Researcher: How does a binder loop grip a site where a strand offers polar backbone groups and the neighbouring helices mix greasy and charged side chains? The target is the archaeal DNA/RNA-binding protein Alba: MNYVVACLTFFNTGANEICIKARGRSISRAVDTVELLRRAFLKGLGLKQIKIGTEEITQEEGRKSNVSTIEITVAKTESKCNLFGNF

The starting nanobody, numbered sequentially rather than by an antibody scheme, is: QVQLQESGGGLVQAGDSLRLSCTTSGSLLRYTSVGWFRQAPGEEREFGASITSGGSTDYADSVKGRFTISRDNAKNTVYLQMNSLKAEDTAVYYCAAPRDLGGNPDLTVRYWGQGTQVTVSS

Predicted complex (target, then binder):
């Protein structure tokens, strides 16, 4: 819920799009946030991009592991937003 | 409220040069990457150039060698110097800046300007 309120606040103060990135266990939370925004709070909001991937991380014990990643971009549907390269 | 404002567009002849400016209210550009994008009529918006807060630059192949992006943090302004302009460069040019908010999941917001028209006649 706090993420949803933050996203609404940024859209209301001039932001044109928001990118939500998550790794591992946080992925479901990112998807939940996007779905709440899209279905319940902003009818003029479009899902512009979903990227999935893998990131290598170093654990506290020095071991390396791979985690799944997601990047979700949502934007105002009347906006200039299309799929773009990253900066 | 965060606002980006492009300026410097206009009508020029092929082979001419033009410099675009992107200015923000406040110091947003000082701490973030800034990119220039363009959109020709009937086409999708495409990446042109970007500059990080540390000054590292990146360019699309179609403009590399002709366009130069630079920043002046004291003026909260990012410039796009466009040399050797071609008719194919005709587009509305937009500047954009991300703002990383962090968190878990990690949030980034993006702000876009209103655009400035560049028209290159042959």
């Amino acid at each position: 819920m706090n993420y949803v309120v933050a996203c609404l606040t940024f859209f209301n103060t001039g932001a044109n799009e928001i990118c939500i990135k998550a790794r591992g266990r946080s992925i479901s939370r990112a998807v939940d946030t996007v779905e709440l925004l899209r279905r319940a709070f902003l009818k003029g909001l479009g899902l512009k991009q979903i990227k999935i991937g893998t990131e290598e991380i170093t654990q506290e014990e020095g071991r390396k592991s791979n985690v799944s990643t997601i990047e979700i971009t949502v934007a105002k549907t009347e906006s200039k937003c299309n799929l773009f390269g990253n900066f | 409220q965060v606002q980006l404002q492009e300026s410097g567009g206009g009508l020029v002849q092929a082979g001419d040069s033009l410099r675009l400016s992107c200015t923000t209210s406040g110091s947003l550009l000082r701490y973030t990457s800034v990119g220039w994008f363009r959109q020709a009529p009937g086409e999708e918006r495409e990446f042109g150039a970007s500059i990080t807060s540390g000054g590292s630059t990146d360019y699309a192949d179609s403009v590399k060698g002709r366009f130069t992006i630079s920043r002046d943090n004291a003026k909260n302004t990012v410039y796009l110097q466009m040399n050797s302009l071609k008719a194919e460069d005709t587009a509305v040019y937009y500047c954009a800046a991300p703002r990383d908010l962090g968190g878990n999941p990690d949030l980034t917001v993006r702000y876009w300007g209103q655009g400035t028209q560049v028209t290159v006649s042959s």

Modeller: It must satisfy hydrogen bonds while fitting the surface beside them. All structures and binding effects here are computed, not measured.

Researcher: In the binder's CDR3, Tyr111 rests on target Gly14 and Ala15. With Tyr111 to Trp, does the binder become less sticky?

Modeller: No, it is predicted to become stickier, so Trp111 is kept. The larger ring also reaches target Phe10, probably burying more nonpolar surface, although binder contacts with target Phe87 disappear.

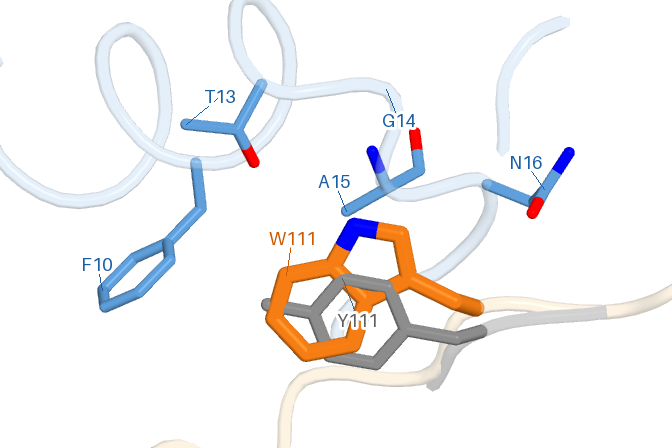
Tyr111 to Trp near target Phe10, Gly14 and Ala15, with the old side chain gray, the new orange and the target blue. Dashes in these pictures mark polar contacts in a single prediction; only those that persist from model to model count as bonds in the text.

Researcher: Binder Leu107 sits against target Tyr3, Cys7, Ile18 and Ile20. Characterise the effect of Leu107 to Phe.

Modeller: Unfavourable: predicted binding suffers, and Leu stays. Phe touches the same residues, but a rigid ring may fit less well between helix and strand.

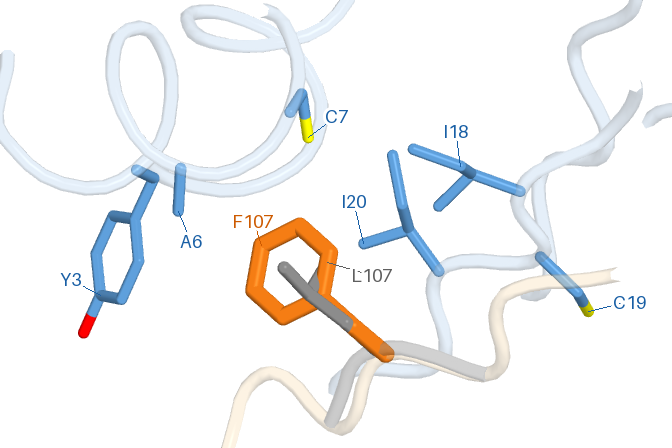
Leu107 to Phe near target Tyr3, Cys7, Ile18 and Ile20.

Researcher: Binder Pro105 nestles among target Tyr3, Ala22, Ser26, Arg29 and Ala30, while binder Asp106 pairs backbones with target Lys21. Is the target bound less tightly after Pro105 to Ala plus Asp106 to Pro?

Modeller: Yes, far less tightly in the prediction, with no reliable placement. Ala offers less surface and proline cannot donate a backbone hydrogen bond, so either could be responsible.

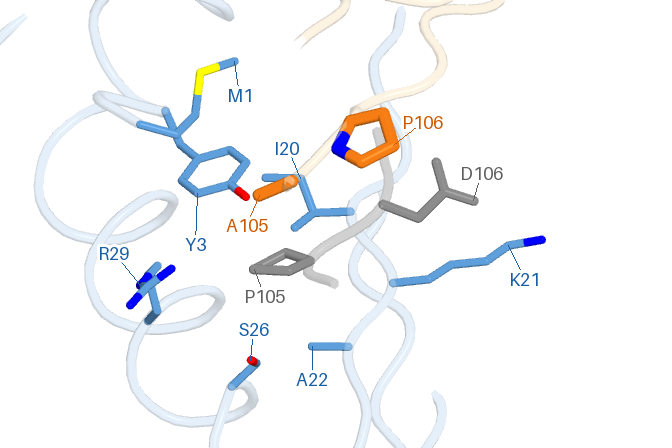
Pro105 to Ala and Asp106 to Pro, overlaid on the earlier pose near target Tyr3 and Lys21.

Researcher: In CDR3, Pro98 has no steady contact, Arg99 grazes target Phe10, and Asn104 hydrogen-bonds to target Arg23 and Ser26. If I introduce Pro98 to Asp, Arg99 to Ile and Asn104 to Asp, does binding go down?

Modeller: No, predicted binding holds about steady, and the mutant is not kept. The binder shifts, Ile99 meets target Phe10 and Asp104 forms a salt bridge with target Arg29. Losses, including binder Leu101's contact with Phe10, may offset those gains.

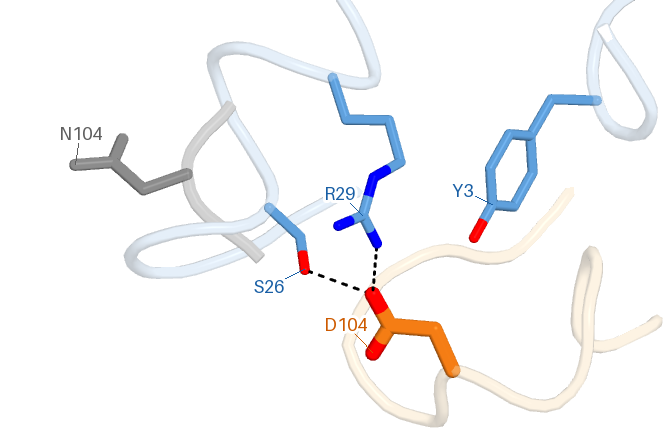
Asn104 to Asp near target Ser26 and Arg29, with the old binder overlaid on the new pose.

Researcher: Binder Arg110 pairs backbones with target Asn16 and Glu17 and forms a salt bridge with the latter. Is Arg110 to Tyr stronger or weaker?

Modeller: Weaker, as modelled. The binder moves, and Tyr110 pairs with target Cys19 instead. Arginine's charge may help hold the strands in register, so it stays.

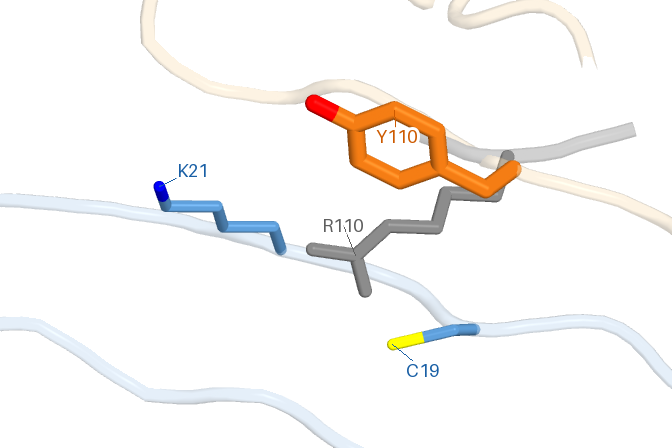
Arg110 to Tyr near target Cys19 and Lys21, with the old binder overlaid on the new pose.

Researcher: Binder Pro105 still lies by target Tyr3 and Ala30, and binder Val109 touches target Phe10 and Ile18. Do Pro105 to Ile and Val109 to Ile make it less sticky?

Modeller: No, it is predicted to be stickier, and both changes join Trp111 in the best design so far. The isoleucines cover much the same patches, perhaps more fully. Ile105 makes a backbone hydrogen bond to target Tyr3, and binder Asp106 gains a salt bridge with target Arg23. Neither change can be credited alone.

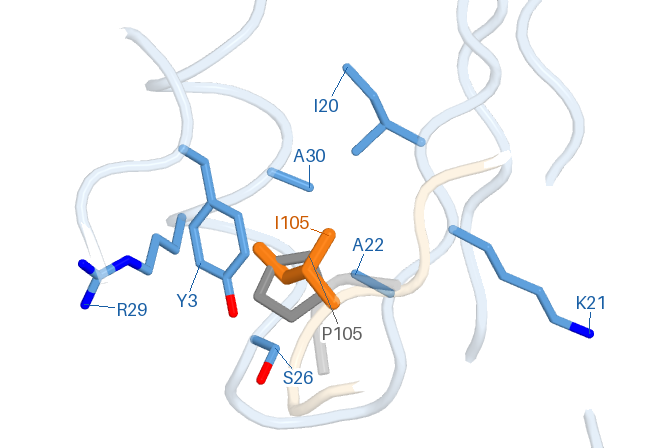
Pro105 to Ile near target Tyr3, Ala22, Arg29 and Ala30.

Researcher: Binder Gly102 in CDR3 has no lasting target contact. What is the effect of Gly102 to Glu?

Modeller: Neutral: computed binding is essentially unaltered, so Gly stays. Glu finds no partner either and probably faces solvent.

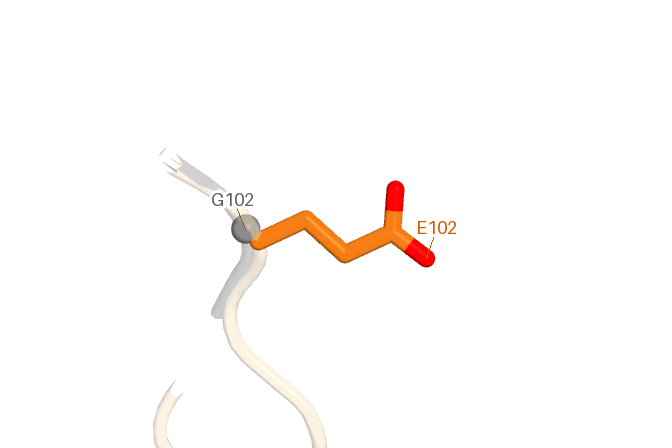
Gly102 to Glu, with no target residue close enough to draw.

Researcher: Binder Leu29 in CDR1 makes no steady contact, and binder Asn104 now only brushes target Tyr3 and Ser26. Is the target held less tightly after Leu29 to Ser with Asn104 to Asp?

Modeller: Yes, less tightly by prediction, so the pair is dropped. Asp104 bonds to target Tyr3 and Arg29, but binder Gln1 loses target Asn12 and Thr13. This mutant alone cannot show which change is costly.

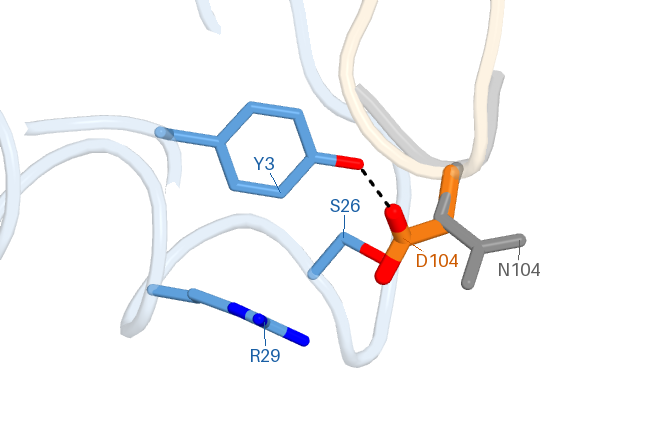
Asn104 to Asp near target Tyr3, Ser26 and Arg29.

Researcher: Binder Leu101 and Trp111 both touch target Phe10, and Trp111 also hydrogen-bonds to target Thr13. With Leu101 to Val and Trp111 to Thr, does binding go down?

Modeller: Yes, predicted binding drops sharply, leaving no dependable pose. Shrinking both side chains probably uncovers Phe10, though their shares cannot be separated.

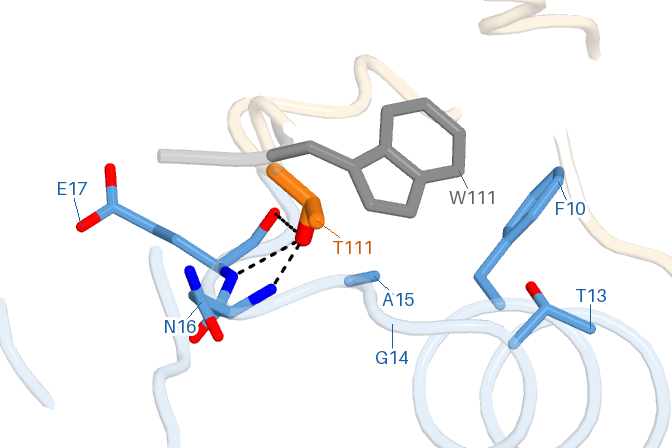
Trp111 to Thr near target Phe10, Thr13, Gly14 and Ala15.

Researcher: Binder Ile105 contacts target Tyr3, Ala22, Arg29 and Ala30, and binder Ile109 covers target Phe10 and Ile18. Stronger or weaker with Ile105 to Val and Ile109 to Ser?

Modeller: Much weaker in the model, which cannot place this mutant confidently. Both changes remove nonpolar surface, and serine brings a hydroxyl to a greasy patch. Either may matter.

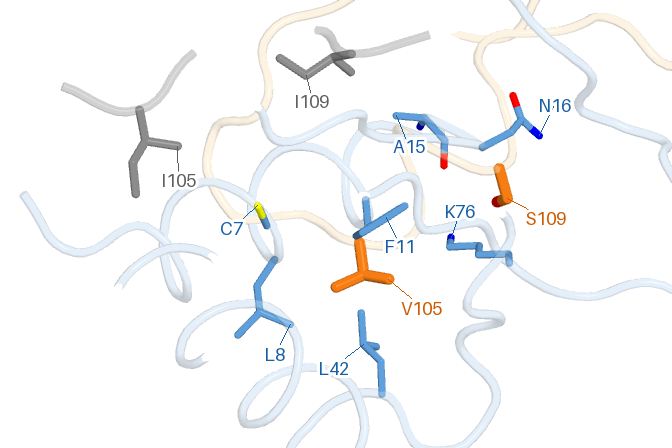
Ile105 to Val and Ile109 to Ser, overlaid on the earlier pose, with target Cys7, Phe11 and Ala15 drawn.

Researcher: Binder Asn104 still just skims target Tyr3 and Ser26. Does Asn104 to Asp alone make the binder less sticky?

Modeller: No, it is predicted to be about equally sticky, and is not kept. The backbone hydrogen bond to target Tyr3 and salt bridge with target Arg29 return, but pairing charges may barely repay the cost of shedding their water.

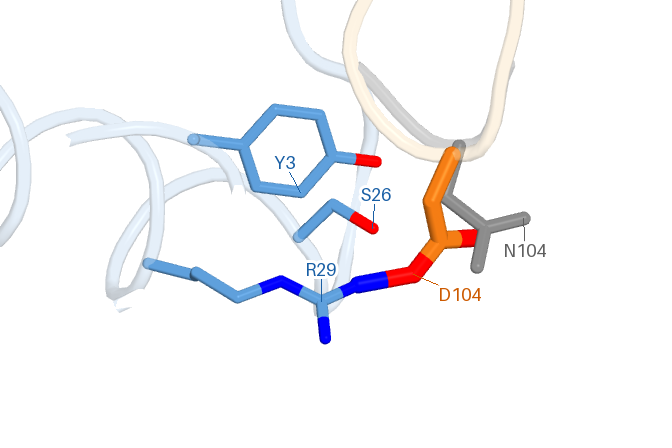
Asn104 to Asp beside target Tyr3, Ser26 and Arg29.

Researcher: And how would you characterise Leu29 to Ser alone, at that CDR1 position without steady target contact?

Modeller: Very unfavourable: predicted binding suffers greatly, and no convincing pose emerges. Target contacts do not explain this; leucine may support the binder's own loops. It suggests Ser29 was the liability in the earlier pair.

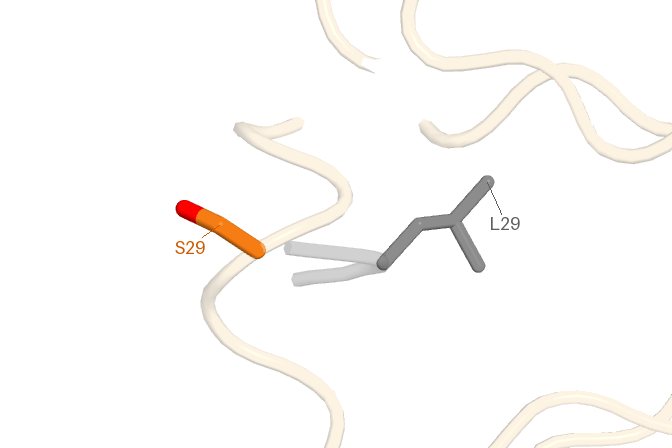
Leu29 to Ser, overlaid on the earlier pose, with no target residue close enough to draw.

Researcher: Binder Pro98 and Gly102 lack steady contacts, and Asn104 lightly touches target Tyr3 and Ser26. Is the target bound less tightly after Pro98 to Glu, Gly102 to Glu and Asn104 to Asp?

Modeller: No, more tightly by prediction, and all three enter the best design so far. Asp104 again engages target Tyr3 and Arg29, while neither glutamate settles on the target. The changes at 102 and 104 were neutral singly, so Glu98 or the combination may matter, perhaps through attraction to the target's basic residues.

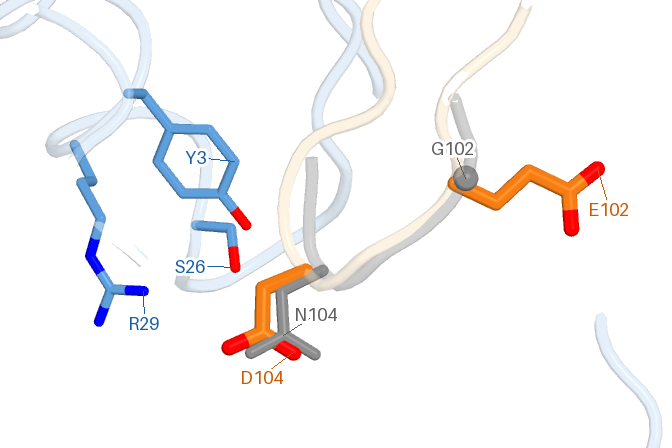
Asn104 to Asp and Gly102 to Glu, with target Tyr3, Ser26 and Arg29 drawn.

Researcher: Binder Asp106 and Thr108 pair backbones with target Lys21 and Cys19, and Asp106 also bridges to target Arg23. If I introduce Asp106 to Tyr and Thr108 to Pro, does binding fall?

Modeller: Yes, it is predicted to fall steeply, with no trustworthy pose. Tyrosine removes the charge, and proline probably interrupts the strand pairing; neither is tested alone.

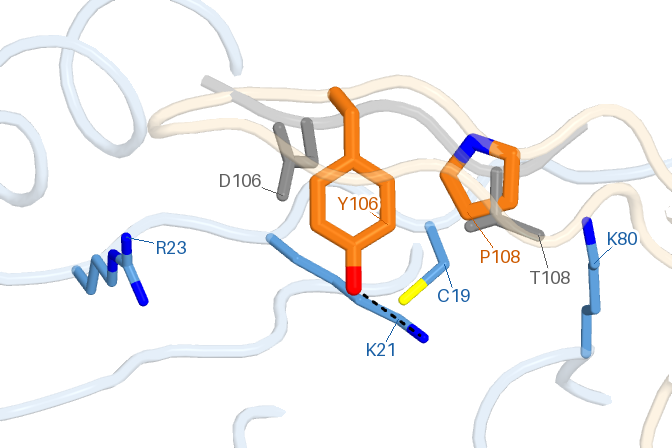
Asp106 to Tyr and Thr108 to Pro near target Cys19, Lys21 and Arg23.

Researcher: Binder Leu107 lies against target Cys7, Ile18 and Ile20. Which word fits Leu107 to Trp, stronger or weaker?

Modeller: Weaker, by a large predicted margin. Trp adds target Tyr3, but binder Ile105 loses its hydrogen bond there and binder Trp111 leaves target Phe10. Together with the Phe mutant, this suggests that bulky rings crowd the groove.

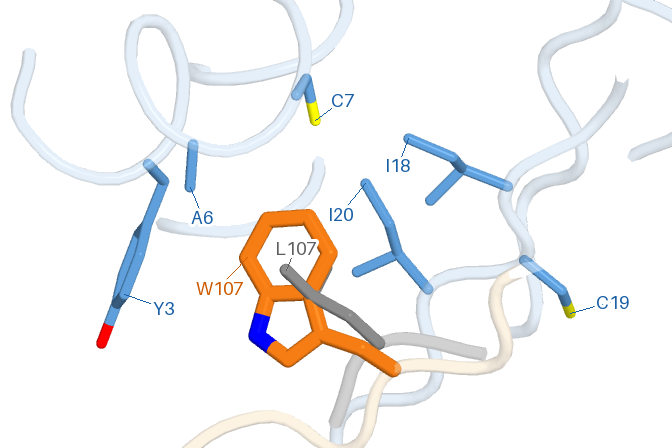
Leu107 to Trp near target Tyr3, Cys7, Ile18 and Ile20.

Researcher: Binder Leu101 leans on target Phe10. Does Leu101 to Tyr make the binder less sticky?

Modeller: Yes, less sticky in the model, so Leu stays. Tyr still touches Phe10, leaving the loss unexplained by contacts; its shape or hydroxyl may suit the spot less well.

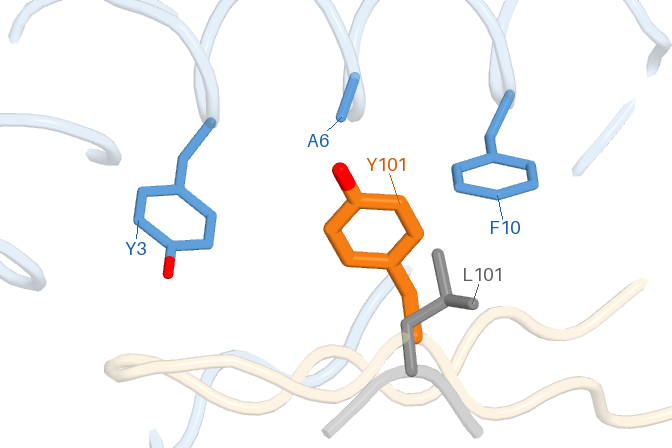
Leu101 to Tyr near target Tyr3, Ala6 and Phe10.

Researcher: Binder Ile109 covers target Phe10 and Ile18. Characterise Ile109 to Gly.

Modeller: Unfavourable: computed binding suffers. Gly hardly reaches them, and binder Leu107 also loses target Ile18. Removing the side chain probably leaves a gap and loosens the strand.

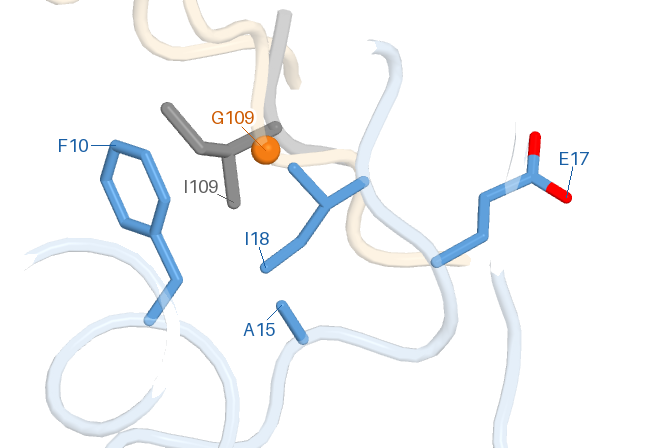
Ile109 to Gly near target Phe10, Glu17 and Ile18.

Researcher: Binder Tyr31 in CDR1 has no steady target contact. Is the target held less tightly after Tyr31 to Phe?

Modeller: No, the prediction is tighter binding, so Phe31 is carried forward. It also stays off the target, and the contacts offer no explanation.

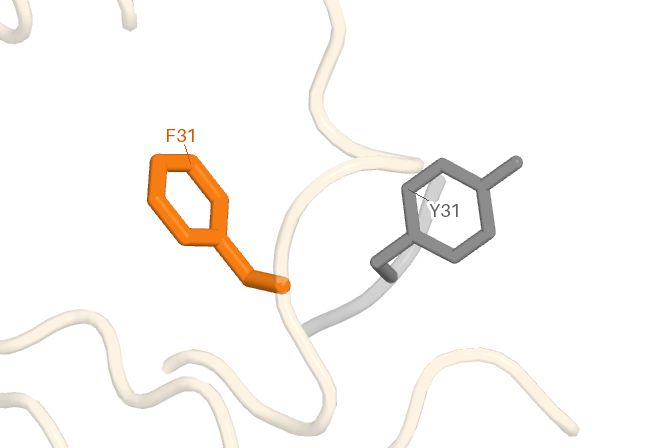
Tyr31 to Phe, with no target residue close enough to draw.

Researcher: Binder Ile105 touches target Tyr3, Arg29 and Ala30, while Ile109 and Trp111 flank target Phe10. With Ile105 to Pro, Ile109 to Pro and Trp111 to Tyr, does binding go down?

Modeller: Yes, predicted binding drops heavily. The binder moves, positions 105 and 111 lose their contacts, and Pro109 meets target Arg63. Pro105 and Tyr111 both contacted the target in the starting design, so disruption of the strand by Pro109 is plausible but unproven.

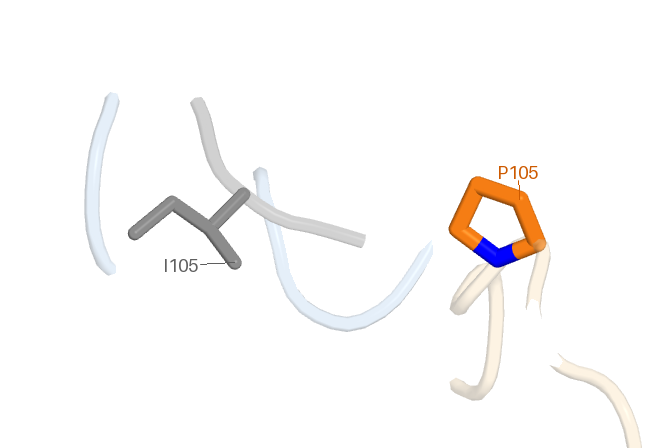
Ile105 to Pro, with the old binder overlaid on the new pose and no target residue close enough to draw.

Researcher: Which design is best overall?

Modeller: The one carrying Phe31, Glu98, Glu102, Asp104, Ile105, Ile109 and Trp111. It is predicted to bind far better than the start, with a confidently modelled interface: QVQLQESGGGLVQAGDSLRLSCTTSGSLLRFTSVGWFRQAPGEEREFGASITSGGSTDYADSVKGRFTISRDNAKNTVYLQMNSLKAEDTAVYYCAAERDLEGDIDLTIRWWGQGTQVTVSS

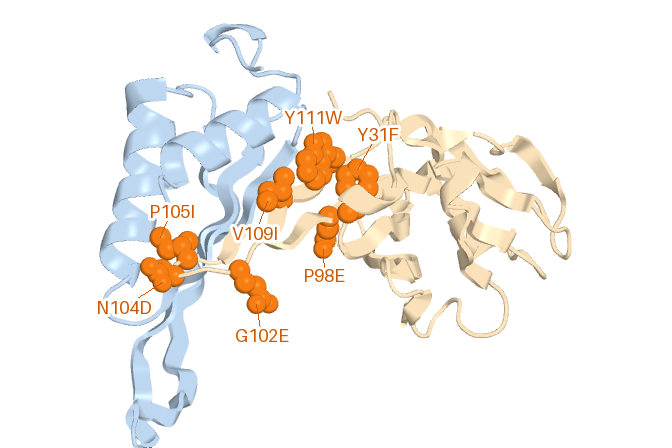
The final complex, with the target pale blue, the binder pale orange and changed side chains as orange spheres.

Researcher: What does this target want from a binder?

Modeller: The predictions favour a CDR3 strand whose positions 106, 108 and 110 pair with the target backbone at Lys21, Cys19, Glu17 and Asn16. Between them, they favour aliphatic side chains: Ile105 by the target's helices, Leu107 in the groove and Ile109 over target Phe10 and Ile18. Binder Leu101 and Trp111 complete the cover of Phe10.

Binder Arg110 complements target Glu17, while binder Asp104 and Asp106 meet target Arg29 and Arg23, although Asp104 alone brings no predicted gain. Away from the interface, the predictions favour keeping binder Leu29 and using Phe31. They argue against aromatic rings at 107, tyrosine at 101 or 110 and glycine at 109. Less certainly, because the changes came in groups, they discourage prolines within the paired strand and shrinking both side chains beside target Phe10 at 101 and 111.